The starting design was a 93-residue helical minibinder set against a bacterial CDGSH-type iron-binding zinc finger protein. All structures and outcomes described here were computed, and none was measured in an experiment.

Target sequence: MDKTVVKCFKNGPYEIQGEVEITDANGKKVSKDGTGTYHLCRCGGSSKKPFCDGTHSRIQFKSE

Starting binder: MRELIERIYDLIAENVSSSRKFSILMALLQALIYAEEGDEDSREEAREFAETALKYDSEKARRALEIVDMVERGASEEEIARRAEELAREVAQ

The two are predicted to dock like this:
């Protein structure tokens, strides 16, 4: 089986390349099956956590 | 162009669960930020998101790549904004 890759965008989100199940803190599924690629907030500012909403650009987030 | 950028931020927030819509809209966002500010990180992100979108919607992804190319060659802001707004509207439908 191919391993799932998590790519850290320079100054941007985590990108999960592969199918995963993502849950909230109560175990409720928040991911949609068949998405294939997911983008998760790294900057801490997303209004749609855990998902990236582009806020990293608005706040000029910096991280390798 | 700033009003369009803000509209695209809103569209992204509405579509975070769709890799197809998110990738295309993020590519457009980053291309427009690059056009406004000349930021090289935005240029790189625009291409990365557009290339990711090729796997999900090749027609719209290629249109996003064309917009990035237009910004890089210094095409008019009016034409860039018009094409970006049209693509964003189609993606959000």

Three helices and a loop met the target. Helix 1 lay along target Asp53, Gly54 and Arg58, and the following loop rested on target Lys48 and Phe51. Helix 2 covered target His39 and Cys52, while helix 3 lay over target Phe9 and paired acidic side chains with nearby lysines. Each candidate was made from the best design so far, the parent, and judged against it.

## Candidate 1

Glu45→Arg/Glu48→Gln changed two binder glutamates that lay against target Phe9. Glu45 also hydrogen-bonded to target His56, and Glu48 formed a salt bridge with target Lys7. Predicted affinity fell sharply, and the binder could not be placed reliably. Removing two negative charges and adding a positive one probably suited this lysine-bearing surface poorly.

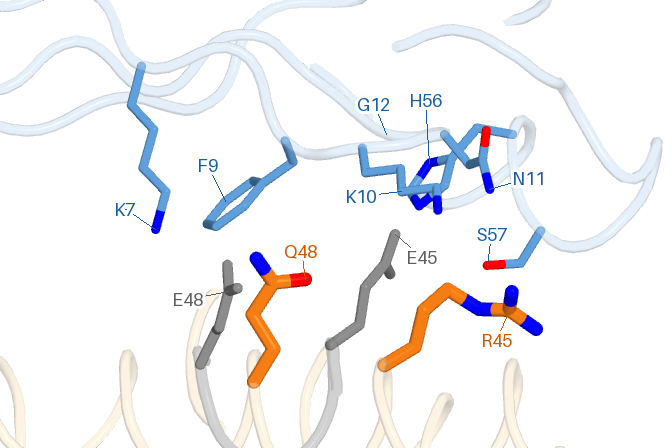
Glu45→Arg/Glu48→Gln near target Lys7, Phe9 and His56, with old side chains gray, new ones orange and target residues blue. Dashes in these pictures mark polar contacts in a single prediction; the text follows the consensus of the predictions, so the two can differ.

## Candidate 2

In Tyr9→Phe/Phe22→Gln/Glu48→Trp, the Lys7 salt bridge to the target was again involved. Binder Tyr9 had touched target Gly54 and Arg58, bonding to the latter's backbone, and Phe22 had covered target His39 and Cys52. This was a far poorer predicted binder, with no dependable binding geometry. Losing the hydroxyl, the ring or the charge could each have contributed.

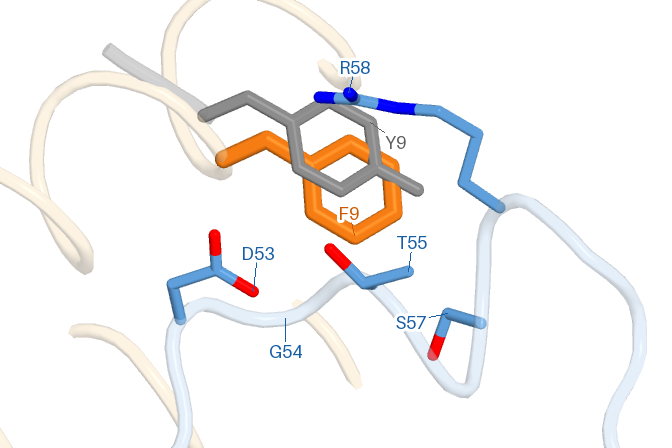
Tyr9→Phe beside target Gly54 and Arg58.

## Candidate 3

Val16→Met/Phe49→Met replaced a loop valine nestled against target Lys48, Phe51 and Asp53, and a ring resting on target Phe9 and His39. The pair was predicted to destabilize the complex severely, leaving its arrangement uncertain. Flexible methionines may have filled these sites less well than the more rigid originals.

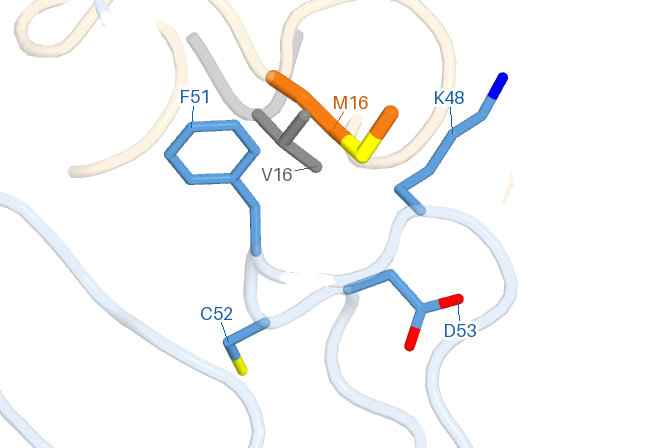
Val16→Met, overlaid on the parent's pose, with target Lys48, Phe51 and Asp53.

## Candidate 4

Ile12→Leu moved the branch in a helix 1 side chain that leaned on target Asp53. It was predicted to be tolerated, with no real gain, so the parent stayed. Binder Leu12 only grazed that aspartate, while Met26 picked up target His56, perhaps an even trade.

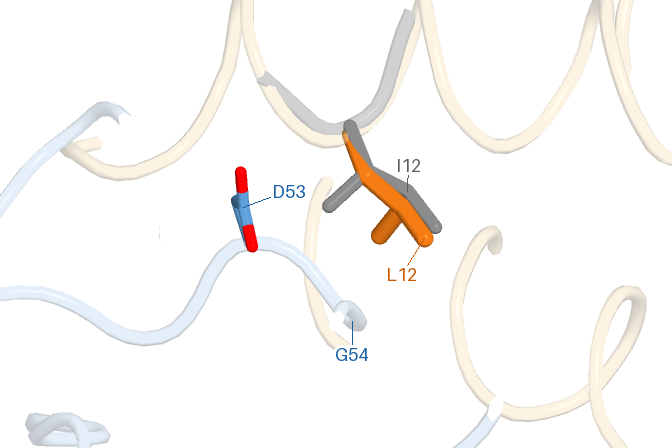
Ile12→Leu next to target Asp53 and Gly54.

## Candidate 5

Val16→Met/Ala35→Leu/Phe49→Met combined the two earlier methionine substitutions with one at a helix 2 alanine that had no lasting target contact. By the model, the result was much less likely to bind. No clear pose emerged, and the leucine evidently failed to rescue the methionine pair.

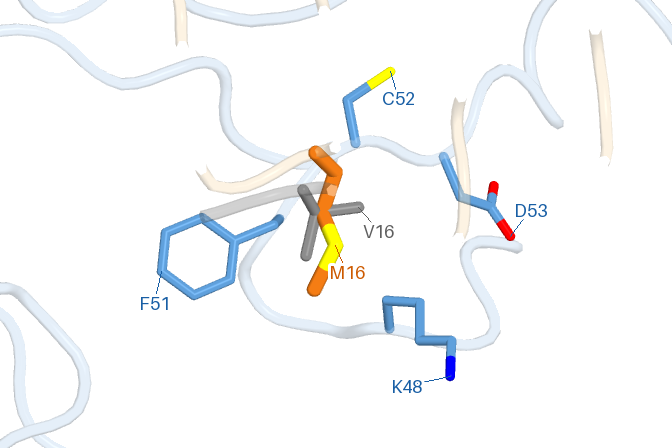
Val16→Met among target Lys48, Phe51, Cys52 and Asp53.

## Candidate 6

Ser42→Asn/Arg83→Lys altered positions in helices 3 and 5, neither in steady touch with the target. Predicted affinity rose, and this became the parent. The new residues made no regular contact either, although binder Phe49 now reached target Pro13. The contacts did not really explain the gain or show which substitution mattered.

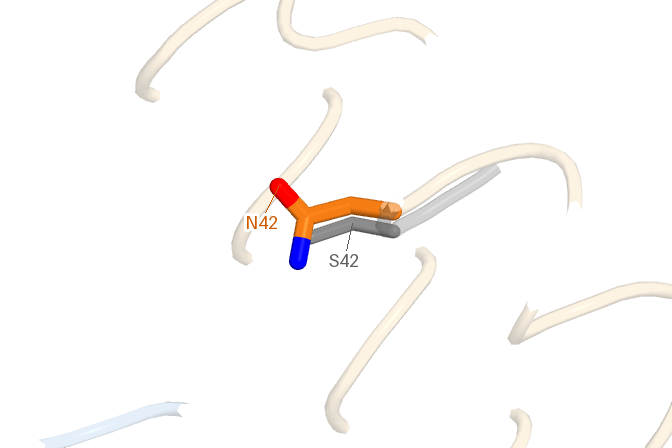
Ser42→Asn, with no target residue near enough to draw.

## Candidate 7

Ser17→Tyr enlarged a loop residue that had only brushed target Lys32 and Thr35. The substitution was predicted to stabilize the complex and was carried forward. Binder Tyr17 lay against target Ser31, Lys32 and Phe51, hydrogen-bonded to the backbone of target Val30, and made a backbone hydrogen bond with target Thr35. The large ring probably covered surface that serine could not reach.

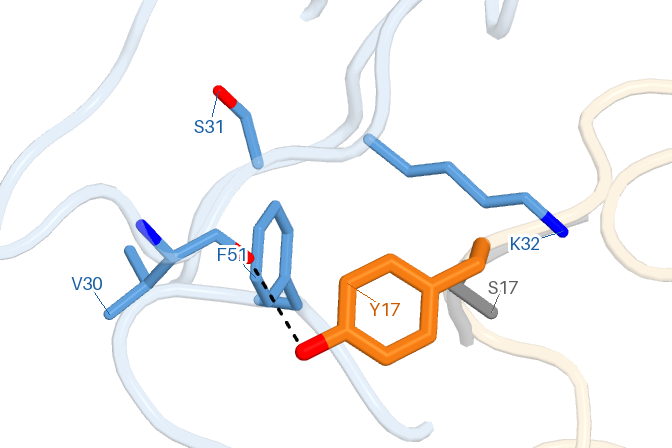
Ser17→Tyr with target Val30, Ser31, Lys32 and Phe51.

## Candidate 8

Glu45→Gln/Tyr56→Ser neutralized the partner of target His56 and shortened a tyrosine that both touched and hydrogen-bonded to target Thr37. The result was a poorer predicted binder. Gln45 kept the histidine bond and added bonds to the backbone of target Lys10 and Asn11, but Ser56 lost hold of the target, and binder Tyr17 shed several contacts. The missing ring or the missing charge could have been responsible.

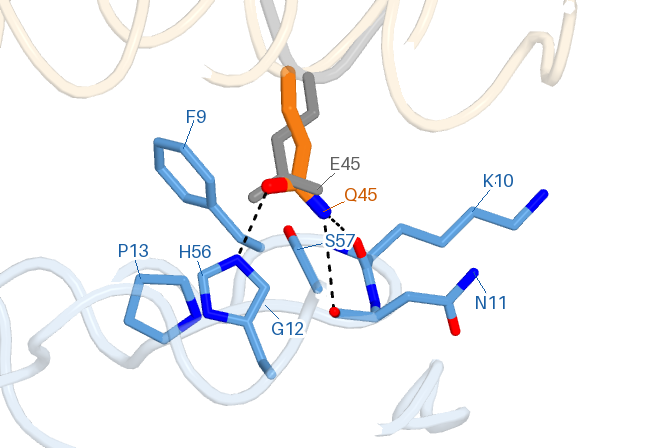
Glu45→Gln near target Lys10, Asn11 and His56.

## Candidate 9

Glu48→Asp/Phe49→Leu/Tyr56→Trp changed three helix 3 residues whose target partners included Lys7, Pro13 and Thr37, respectively. Predicted affinity fell. Binder Asp48 kept the salt bridge but left target Phe9, Leu49 no longer reached target Pro13, and Trp56 settled on target Thr35 without the tyrosine's hydrogen bonds. Several small losses of fit may have added up.

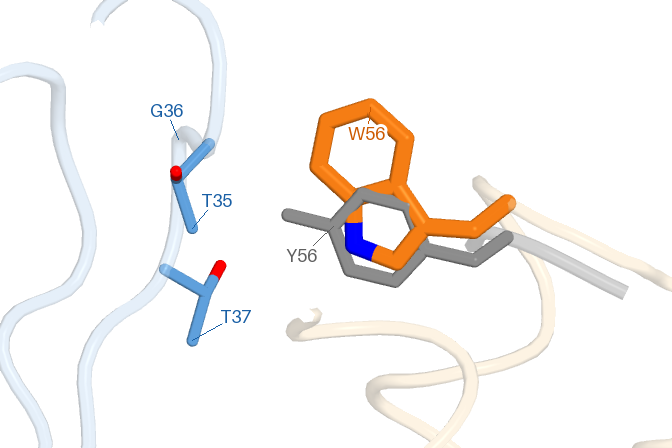
Tyr56→Trp alongside target Thr35, Gly36 and Thr37.

## Candidate 10

Phe49→His put a polar ring where phenylalanine had met target Phe9, Pro13 and His39. This single substitution was predicted to be damaging. The new ring kept the first two partners but lost target His39, and the binder shifted. The patch appeared to prefer a larger, more hydrophobic ring.

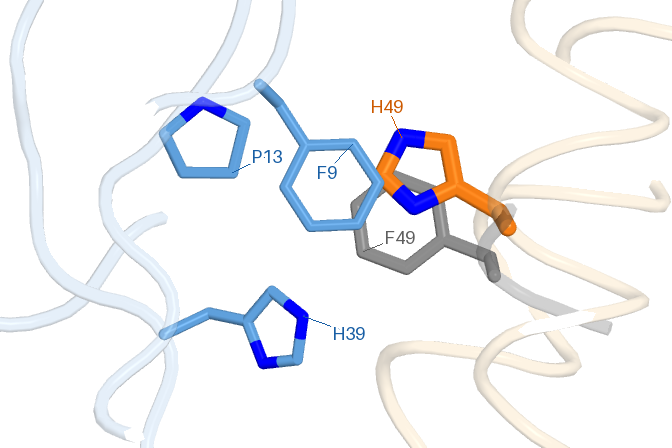
Phe49→His facing target Phe9, Pro13 and His39.

## Candidate 11

Ala13→Ser/Glu48→Lys added a hydroxyl to a residue touching target Lys48 and reversed the charge paired with target Lys7. Binding became far less likely, by the model. Binder Ser13 kept its contact, but the new lysine sat close to target Lys7. Repulsion in place of a salt bridge was the likeliest cause, though the serine was not tested alone.

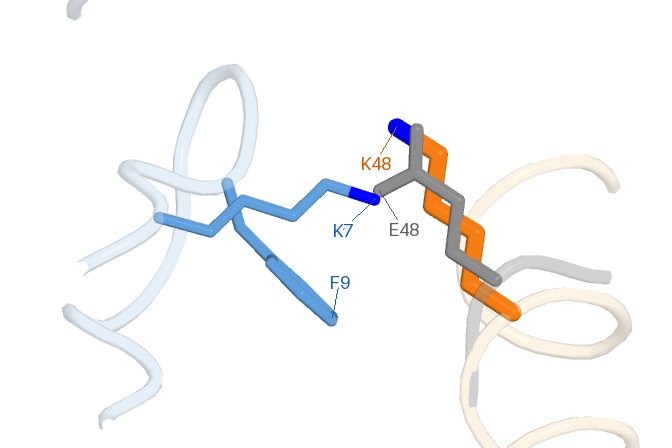
Glu48→Lys beside target Lys7 and Phe9.

## Candidate 12

Ala13→His/Val16→Pro/Gln30→Asn replaced two residues resting on target Lys48, the valine also on target Phe51, and a glutamine bonded to target Ser57. The combination was predicted to be very damaging, and gave no trustworthy pose. Crowding by histidine or a loop constrained by proline were possible reasons, with no contacts to check them against.

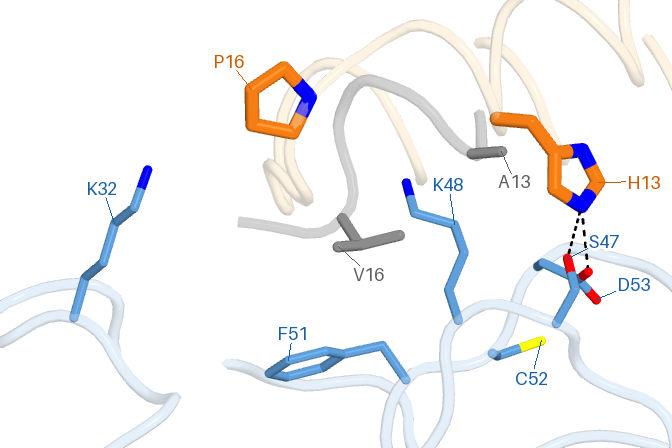
Ala13→His/Val16→Pro near target Lys48, Phe51 and Asp53.

## Candidate 13

Glu6→Asp/Glu45→Leu shortened the salt-bridge partner of target Arg58 and made the partner of target His56 nonpolar. Predicted affinity dropped steeply. Binder Asp6 had no persistent contact, and Leu45 stayed on target Phe9 without the histidine bond. Giving up two polar links together probably accounted for the drop.

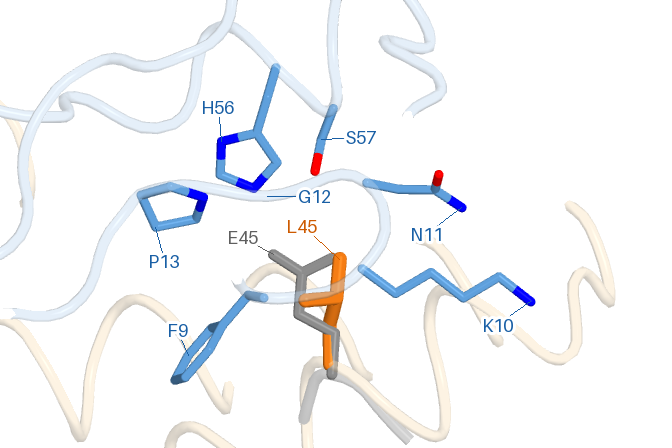
Glu45→Leu with target Phe9 and His56.

## Candidate 14

Tyr9→Gln/Phe22→Val/Glu45→Leu joined that same leucine to replacements for the rings on target Gly54 and Arg58 and on target His39 and Cys52. The trio was predicted to destabilize the complex greatly. Binder Gln9 and Val22 only skimmed the target, Leu45 again lacked the histidine bond, and Glu6 lost its salt bridge. Contacts thinned on three helices, so no one substitution could be blamed.

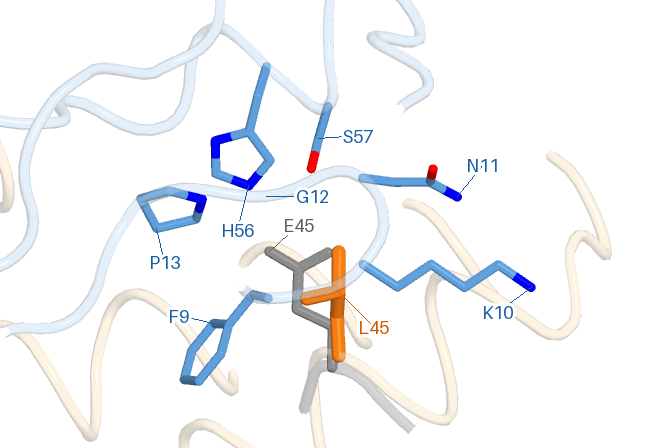
Glu45→Leu amid target Phe9, Pro13 and His56.

## Candidate 15

Ile12→Leu/Val16→Pro/Phe49→Met changed the residues lying on target Asp53, on target Lys48 and Phe51, and on the patch around target Phe9. It made a much poorer predicted binder. Pro16 and Met49 kept their predecessors' partners, while Leu12 made only glancing contact and binder Tyr17 lost its hydrogen bonds. Milder setbacks had lost those bonds too, so the contacts left the size of this one unexplained.

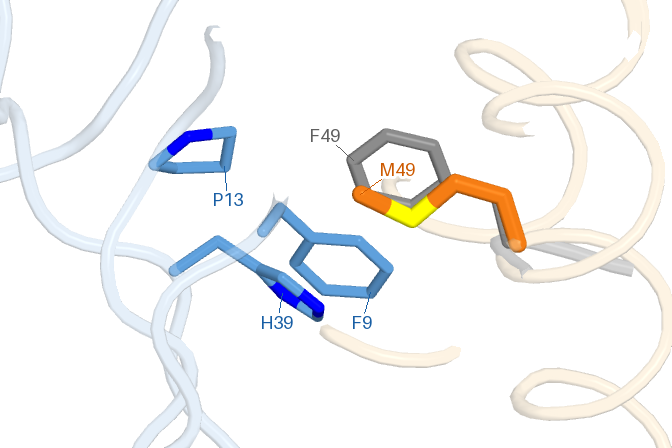
Phe49→Met against target Phe9, Pro13 and His39.

## Candidate 16

Tyr9→Gln/Ser19→Lys/Gln30→Asp replaced the tyrosine on target Gly54 and Arg58, a serine bonded to the backbone of target Thr35 and Thr37, and the glutamine bonded to target Ser57. Together they were predicted to be advantageous, and all were kept.

The binder shifted, and Gln9 hydrogen-bonded to target Thr55, Arg58 and the Asp53 backbone. Binder Lys19 lay on target Thr37 and Asp30 held target Ser57, while Glu6 lost its salt bridge. The new polar network may have helped, but Gln9 had formed none in candidate 14, so its value likely depended on the surrounding sequence.

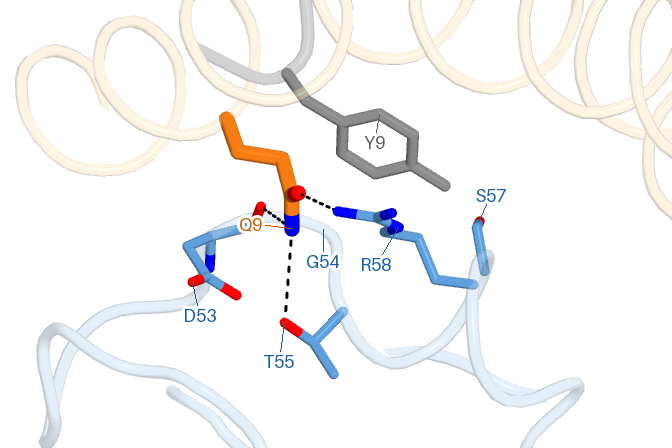
Tyr9→Gln with target Asp53, Thr55 and Arg58.

## The best design

Candidate 16 was the best overall and a far better predicted binder than the start. It carried Tyr9→Gln/Ser17→Tyr/Ser19→Lys/Gln30→Asp/Ser42→Asn/Arg83→Lys.

Final sequence: MRELIERIQDLIAENVYSKRKFSILMALLDALIYAEEGDEDNREEAREFAETALKYDSEKARRALEIVDMVERGASEEEIARKAEELAREVAQ

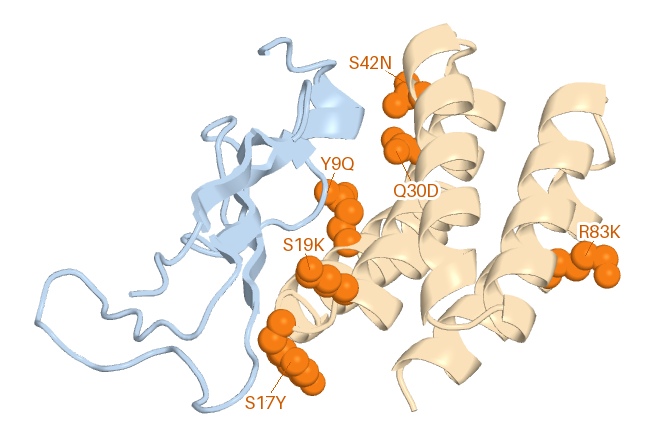
The final complex, with the target pale blue, the binder pale orange and side chains changed from the start as orange spheres.

## What the target wanted

The predictions favored a hydrophobic center. In the final pose, binder Val16 met target Tyr38, His39, Phe51 and Cys52, Phe22 covered target Pro13, His39 and Cys52, and Phe49 rested on target Phe9. Single substitutions supported phenylalanine at 49 and tyrosine at 17, which ended up against target Thr35 and Tyr38.

Around that center they favored polar partners: binder Gln9 for target Asp53, Thr55 and Arg58, Asp30 for target Ser57, Asn42 for target Ser57 and Gln60, and Asp41 for target Lys62. None of these was tested alone.

They disfavored a positive charge facing target Lys7, histidine at binder position 49, and combinations that put methionine or proline at 16 or removed the ring at 22 or 49. Every candidate that replaced binder Glu45, Glu48 or Tyr56 also lost predicted affinity, although those substitutions always came with others, and the three residues were not among the contacts of the final pose.